Q: The target is the PTS HPr component phosphorylation site protein from Gemmiger, possibly one domain of it: MVAHLLTASRAPGSTLDTGAEDAADCVRLFWRSFIMVKQVKVSNFTEVKGIVSAAAKCYNDVGVHDMKGSIADAKSILGMMSLDYSHPVKIVCEDERDLNSVVNAIKQ

The starting binder is a nanobody: QVQLVESGGGLVQAGGSLRLSCAASGSNLFILGMGWYRQAPGKQRELVAAILRSGRIEYADSVKGRFTLSRDNAKNTVYLQMNSLKPEDTAVYYCNVYQGEDYWGQGTQVTVSS

In silico complex, binder last:
Amino acid sequence: MVAHLLTASRAPGSTLDTGAEDAADCVRLFWRSFIMVKQVKVSNFTEVKGIVSAAAKCYNDVGVHDMKGSIADAKSILGMMSLDYSHPVKIVCEDERDLNSVVNAIKQ
Amino acid sequence: QVQLVESGGGLVQAGGSLRLSCAASGSNLFILGMGWYRQAPGKQRELVAAILRSGRIEYADSVKGRFTLSRDNAKNTVYLQMNSLKPEDTAVYYCNVYQGEDYWGQGTQVTVSS
Repeated sequence: MVAHLLTASRAPGSTLDTGAEDAADCVRLFWRSFIMVKQVKVSNFTEVKGIVSAAAKCYNDVGVHDMKGSIADAKSILGMMSLDYSHPVKIVCEDERDLNSVVNAIKQ
Repeated sequence: QVQLVESGGGLVQAGGSLRLSCAASGSNLFILGMGWYRQAPGKQRELVAAILRSGRIEYADSVKGRFTLSRDNAKNTVYLQMNSLKPEDTAVYYCNVYQGEDYWGQGTQVTVSS
């Protein structure tokens, strides 16, 4: 079985390409072409509040994943308070500009 | 983590219709995308239709105009309305949910007889 990256050839919105290692690999790459991810260290509650405030201004929803697999809506302060910040967390969004605005809020 | 319950599928004559549904459940859901893939015997699994959290929808070229994907956010459920079915649509249809990693349903058989 010869597989292609499902989304490797084009911008988001392209038809599927099934030429990756196998169909499962092509599926995983499909989602990565639409969902942007940045890993950040969140050190204190001020930074948590900054993330929530910035995400609230975003058109797109923003998610945050901790190392244990827990997930929160970045627009929910209560959800964000439930995460484990002992390790870097992953911030995820469909839009790179919205993602960057949230990541940049940590530095403020 | 995420549990998927698929329903629908079955045997239908060419030209007919079927509606598949897939409900996602779990604690602290933040679903980034949901969709349907299909796999016919001896073929690779291929995208049929997918919807992103934003509402953006993608279809395979082979199903555009015949299949419609919709979502009920309150139930974390997607529906695939399959109209004008052809024998080449015969496959096992798998629900796929993306939440930082992929989750897959068990698959449901769709068989379209000529």

How does it sit?

A: Both the structures and the binding outcomes here are computational estimates, with no measurement behind them. Numbering runs sequentially along each chain, not by an antibody scheme.

The nanobody's framework and CDR2 cover a target helix bearing Val27, Phe30, Trp31 and Phe34. Binder Asn96 and Asp102, in CDR3, hydrogen-bond to that Trp31. In CDR1, binder Phe30 lies across target Asp61, Val62, Gly63, Ile71 and Asp73, while binder Leu32 meets target Ile35 and Val92. In CDR2, Arg53 forms a salt bridge with target Asp61, and both Arg53 and Ser54 hydrogen-bond to target Glu94. This design is the first template, the best so far, on which each mutant is built and against which it is judged.

Q: What does E101R do in CDR3?

A: Predicted affinity decreases sharply. Binder Glu101 has no steady contact with the target, and the mutant cannot be placed reliably. Reversing the charge might disturb the loop or the overall electrostatics, but the contacts offer no explanation.

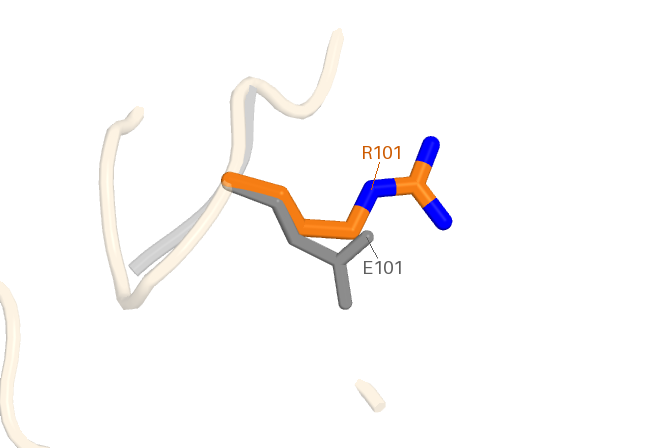
E101R laid onto the template's pose, with the old side chain gray and the new one orange; target residues, blue in these close-ups, are too distant to appear. Here and below, any dashes link polar atoms that lie close in one sampled model; the description keeps to bonds found in a majority of the models.

Q: And F30W/I51M, in CDR1 and CDR2?

A: This mutant is predicted to bind far worse, and its pose is uncertain. Binder Phe30 spreads over the target surface around Gly63 and Ile71, where a larger ring may not fit. Binder Ile51 only grazes target Trp31, but could help support CDR2. Either change could be responsible.

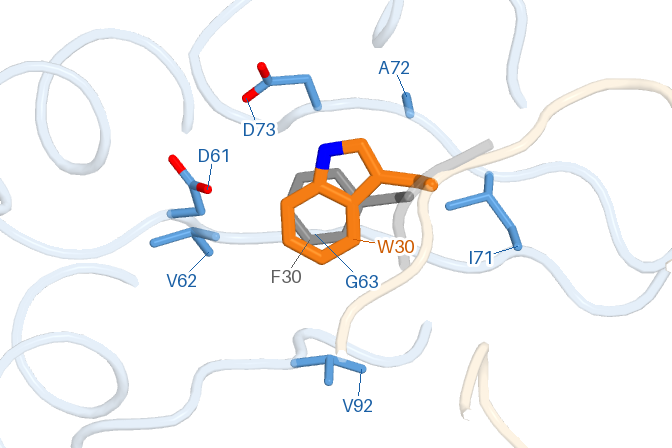
F30W with target Asp61, Val62, Gly63, Ile71 and Asp73.

Q: How does L32F fare in CDR1?

A: Predicted binding is much weaker. Binder Leu32 makes a hydrophobic contact with target Ile35 and Val92, and with phenylalanine no dependable pose emerges. Both side chains are nonpolar, so hydrophobic character alone seems insufficient here.

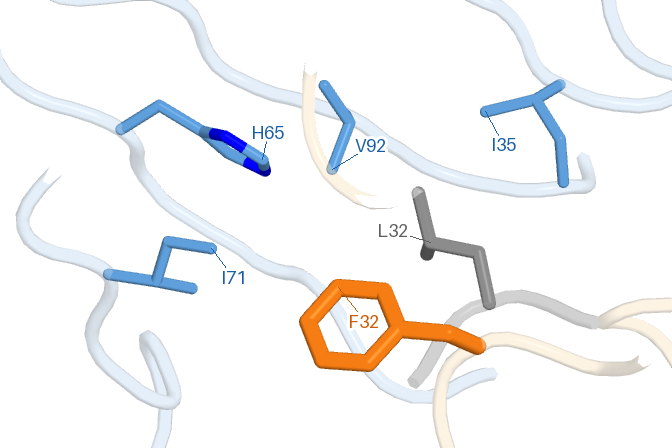
L32F laid onto the template's pose, near target Ile35, His65, Ile71 and Val92.

Q: What about L52H/S54R, both in CDR2?

A: The pair is predicted to impair binding severely, leaving no trustworthy model of the complex. Binder Leu52 nestles among target Trp31, Phe34, Ile35 and Glu94, and binder Ser54 hydrogen-bonds to Glu94. Histidine makes a largely greasy contact more polar, while arginine puts a long chain in place of a compact hydroxyl. Their effects cannot be separated.

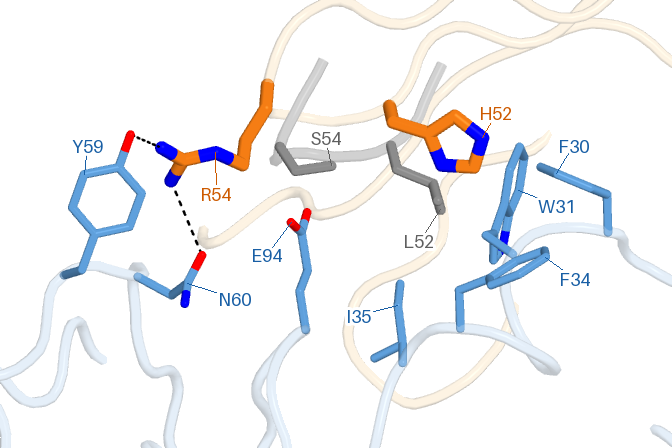
L52H/S54R with target Trp31, Phe34, Ile35 and Glu94.

Q: What happens with R56Y, further along CDR2?

A: There is a large decrease in predicted affinity. Binder Arg56 rests against target Phe34. Tyrosine could in principle pair with that ring, yet the mutant finds no convincing pose. Perhaps a rigid aromatic group is harder to accommodate here.

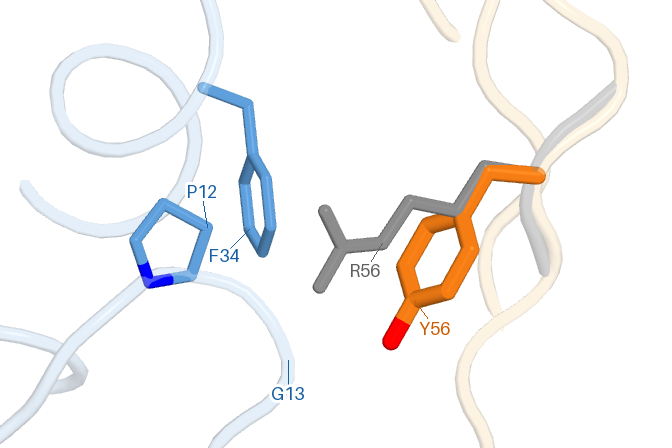
R56Y laid onto the template's pose, near target Pro12, Gly13 and Phe34.

Q: And R56N at the same position?

A: Predicted binding is about the same, and the template stays. The pose shifts, and binder Asn56 gives up the contact with target Phe34, merely brushing Glu94. Arginine's charge and reach therefore look dispensable, which suggests that the trouble with tyrosine lies in what it adds.

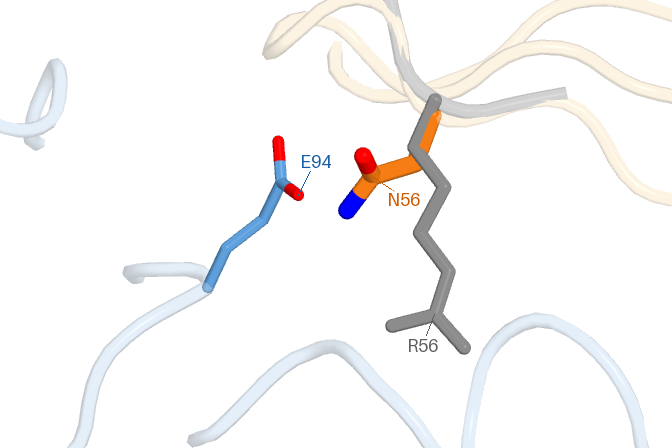
R56N near target Glu94, with the old binder laid onto the new pose.

Q: What does A50L do at the start of CDR2?

A: It is predicted to bind much worse. Binder Ala50 sits against Phe30 and Trp31 of the target helix, and the leucine mutant has no reliable placement. A methyl group may be all that fits comfortably beneath those rings.

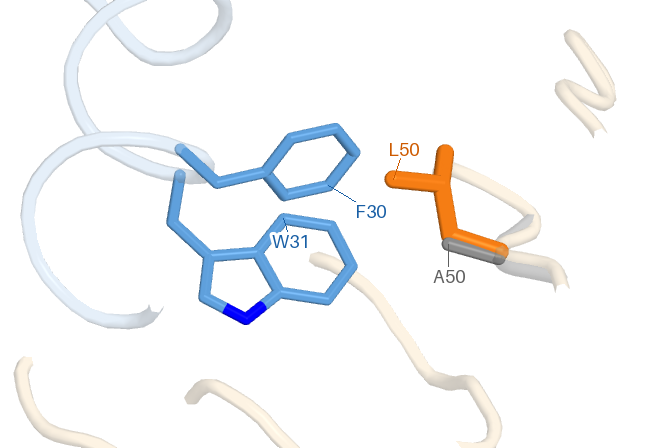
A50L laid onto the template's pose, against target Phe30 and Trp31.

Q: How about L52N?

A: Predicted affinity decreases. Of Leu52's target partners, asparagine keeps only Glu94, losing Trp31, Phe34 and Ile35. As the pose shifts, binder Leu47 leaves target Phe30, and binder Asn96 and Asp102 lose their hydrogen bonds to Trp31. Target Arg32 gains a contact with binder Tyr98 and a salt bridge with Asp102, apparently without compensating. Since asparagine is close to leucine in size, nonpolar character is probably what matters.

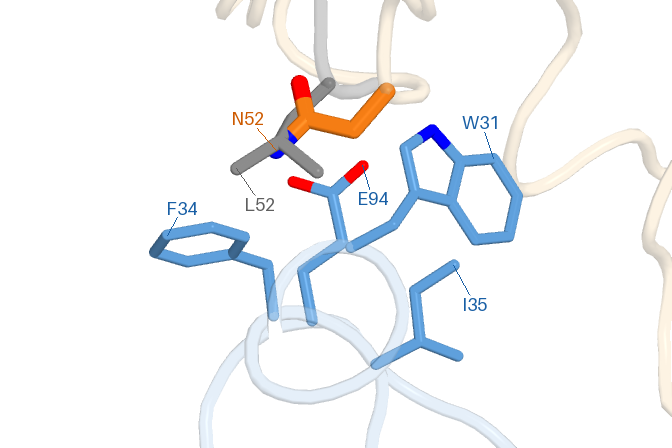
L52N with target Trp31, Phe34, Ile35 and Glu94.

Q: And S54T?

A: Binding is predicted to be far weaker, with no credible pose. Binder Ser54 makes backbone and side-chain hydrogen bonds with target Glu94. Threonine keeps the hydroxyl but adds a methyl branch, so those bonds may depend on a precise local geometry.

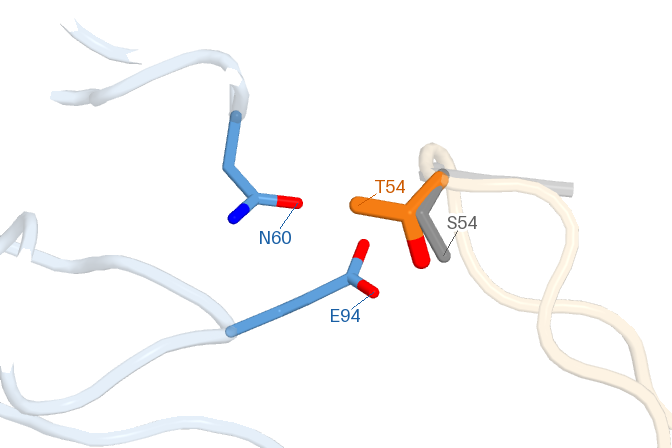
S54T laid onto the template's pose, near target Asn60 and Glu94.

Q: What does G100L do in CDR3?

A: It is predicted to improve binding. Binder Gly100 hardly reaches target His65, whereas leucine lies against that strand residue. The pose shifts and binder Asp102 loses its hydrogen bond to target Trp31, but the added nonpolar contact seems to outweigh this. G100L becomes part of the template.

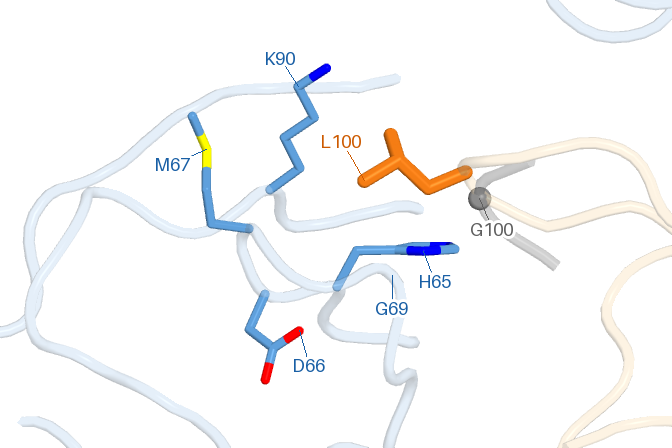
G100L with target His65, Asp66, Met67, Gly69 and Lys90.

Q: How does A50L fare on this template?

A: The mutant is predicted to bind worse. This time it can be placed: binder Leu50 touches target Phe30 and Trp31, as alanine does, but the pose shifts and binder Glu58 loses contact with that Phe30. The extra bulk finds no new partner and plausibly pushes the helix aside.

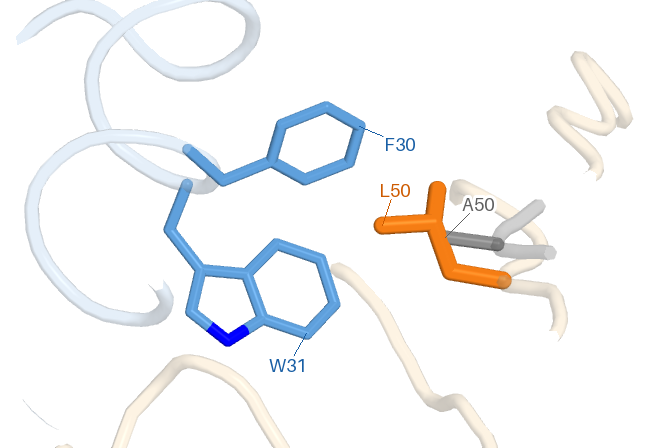
A50L with target Phe30 and Trp31.

Q: What about L100W/E101G in CDR3?

A: Predicted affinity decreases steeply, and the binder's position becomes uncertain. Tryptophan may be too large for Leu100's place against target His65. Alternatively, glycine may loosen the loop or remove a useful charge, even though binder Glu101 has no lasting target contact. This mutant cannot distinguish those possibilities.

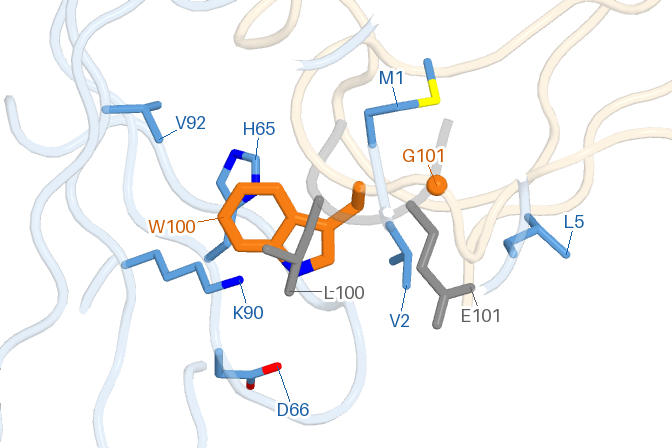
L100W/E101G with target residues including His65, Asp66, Lys90 and Val92.

Q: And N28S/M34E, both in CDR1?

A: Predicted binding is stronger, and both changes enter the template. Before and after, binder position 28 only skims target Ile71, and position 34 only skims target Trp31. The differences lie elsewhere: in a shifted pose, binder Leu100 reaches target Val92, and binder Asp102 regains its hydrogen bond to Trp31. The benefit looks indirect and cannot be assigned to either change alone.

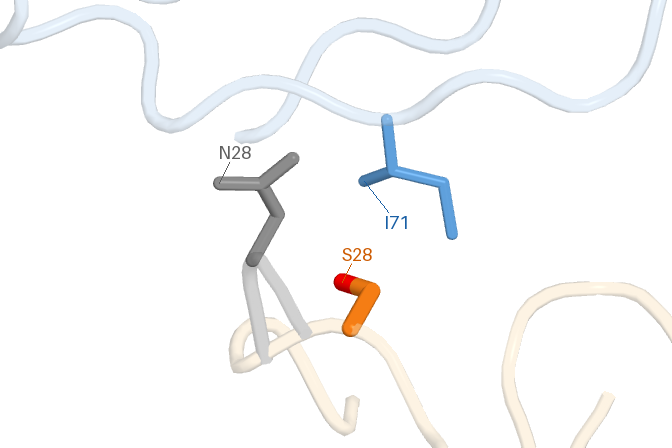
N28S beside target Ile71.

Q: What does L32M/E34L do in that loop?

A: It is predicted to impair binding. Binder Met32 keeps target Val92 but trades Ile35 for Cys93, while binder Leu34 stays marginal to target Trp31. The pose moves, bringing binder Phe30 to target Ala72 and binder Tyr98 to Val92. However, binder Asn96 loses its hydrogen bond to Trp31, and Leu100 comes away from His65 and Val92. Those CDR3 losses may explain the result, whichever change causes them.

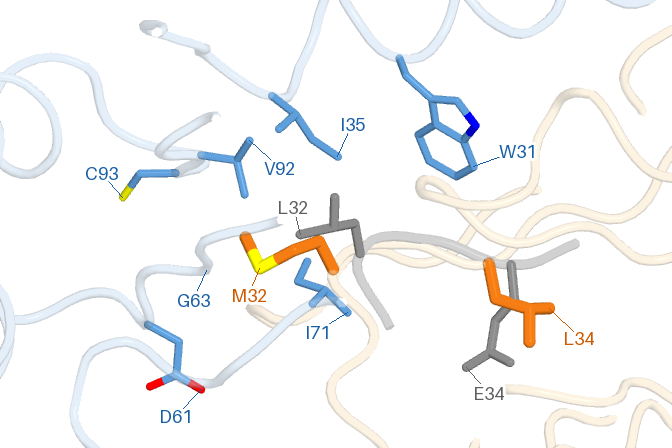
L32M/E34L with target Trp31, Ile35, Val92 and Cys93.

Q: How about L32W?

A: Predicted affinity increases. Binder Trp32 keeps leucine's contacts with target Ile35 and Val92, extends to Val62, Gly63 and Cys93, and hydrogen-bonds to His65. With a shift in pose, binder Leu100 gains target Val37, while binder Phe30 releases Val62.

The indole offers a broad face and an NH donor, which phenylalanine lacks. That may explain their opposite outcomes, although L32F sits on an earlier template. L32W is carried forward.

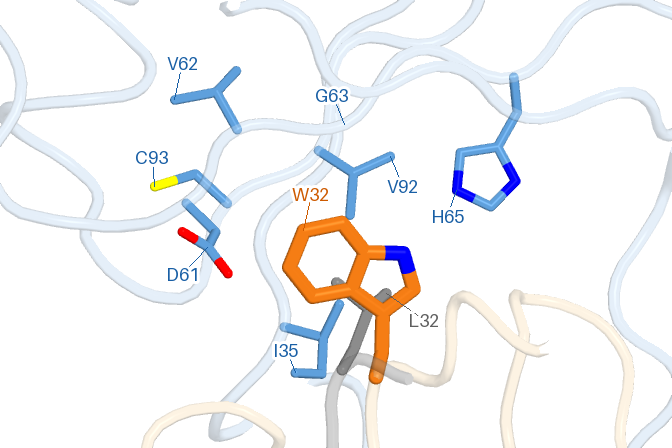
L32W with target Ile35, Val62, Gly63, His65, Val92 and Cys93.

Q: And W32L/E58K, in CDR1 and CDR2?

A: This mutant is predicted to bind worse. Binder Leu32 falls back to target Ile35 and Val92, with no hydrogen bond to His65. The pose shifts, binder Phe30 recovers target Val62, and binder Leu100 loses Val37. Binder Lys58 lies against target Phe30 and Phe34 just as glutamate does. Undoing L32W is probably enough to explain the decline, so the effect of the charge reversal remains unclear.

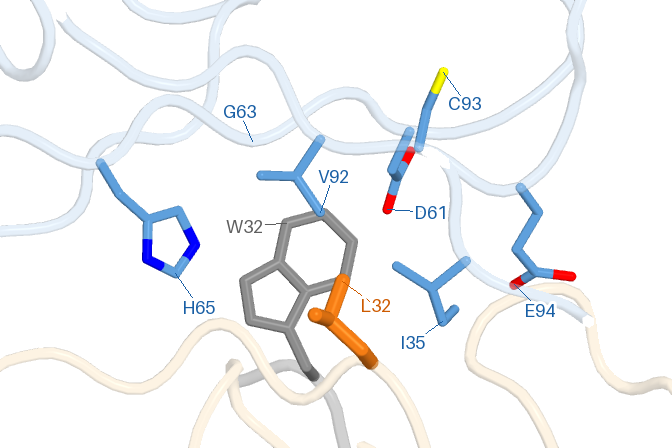
W32L with target Ile35, Gly63, His65, Val92 and Cys93.

Q: What happens with S54G/N96L, in CDR2 and CDR3?

A: Predicted binding is far weaker, and the binder adopts a different pose. Binder Gly54 has no steady contact where serine bonds to target Glu94. Binder Leu96 cannot make asparagine's hydrogen bond to target Trp31 and lies against Arg28 instead. Removing polar anchors from separate loops probably lets the binder slip, though the share of each is unknown.

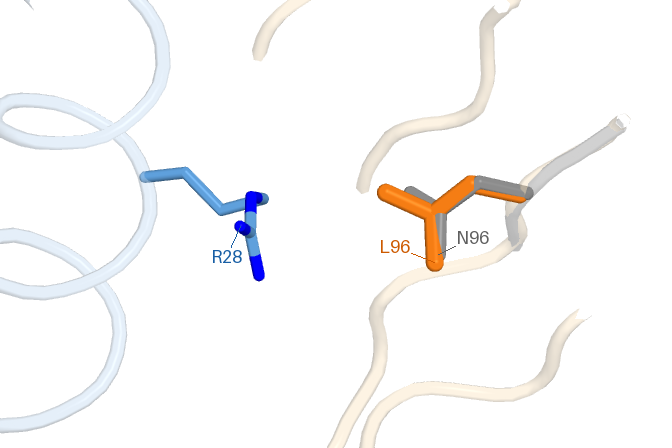
N96L near target Arg28, with the old binder laid onto the new pose.

Q: Which design is best overall?

A: The one carrying N28S/L32W/M34E/G100L. It is predicted to bind far better than the starting design, and its interface is modelled with confidence.

Its sequence is: QVQLVESGGGLVQAGGSLRLSCAASGSSLFIWGEGWYRQAPGKQRELVAAILRSGRIEYADSVKGRFTLSRDNAKNTVYLQMNSLKPEDTAVYYCNVYQLEDYWGQGTQVTVSS

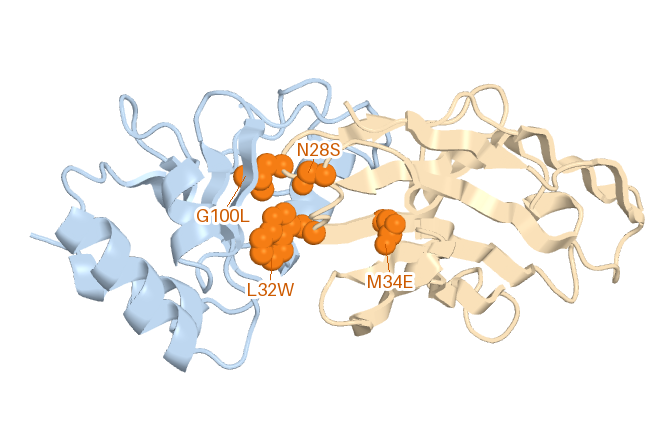
The final complex, with the target pale blue, the binder pale orange and the side chains that differ from the start as orange spheres.

Q: So what does this target want from a binder?

A: Over the target's strands, the predictions favor Trp32, spanning Ile35, Gly63 and Val92 and bonding to His65, and Leu100, which in the final design meets Val37, His65, Lys90 and Val92. Binder Phe30 covers the neighboring patch around Ile71.

Against the helix's aromatic residues, they favor a small Ala50 and a nonpolar Leu52, with Tyr98 alongside and framework Tyr37, Leu47 and Trp104 completing the cover. The best design also keeps its polar anchors: Arg53 to target Asp61 and Glu94, Ser54 to Glu94, and Asn96 and Asp102 to target Trp31. Of these, only Ser54 is changed on its own. Binder Ser28 and Glu34 are favored as a pair, and position 56 accepts arginine or asparagine.

The predictions argue against bulk at binder position 50, a polar residue at 52, threonine at 54, tyrosine at 56, phenylalanine at 32 and arginine at 101. They favor added size where it reaches new target surface while leaving the hold on the helix largely intact.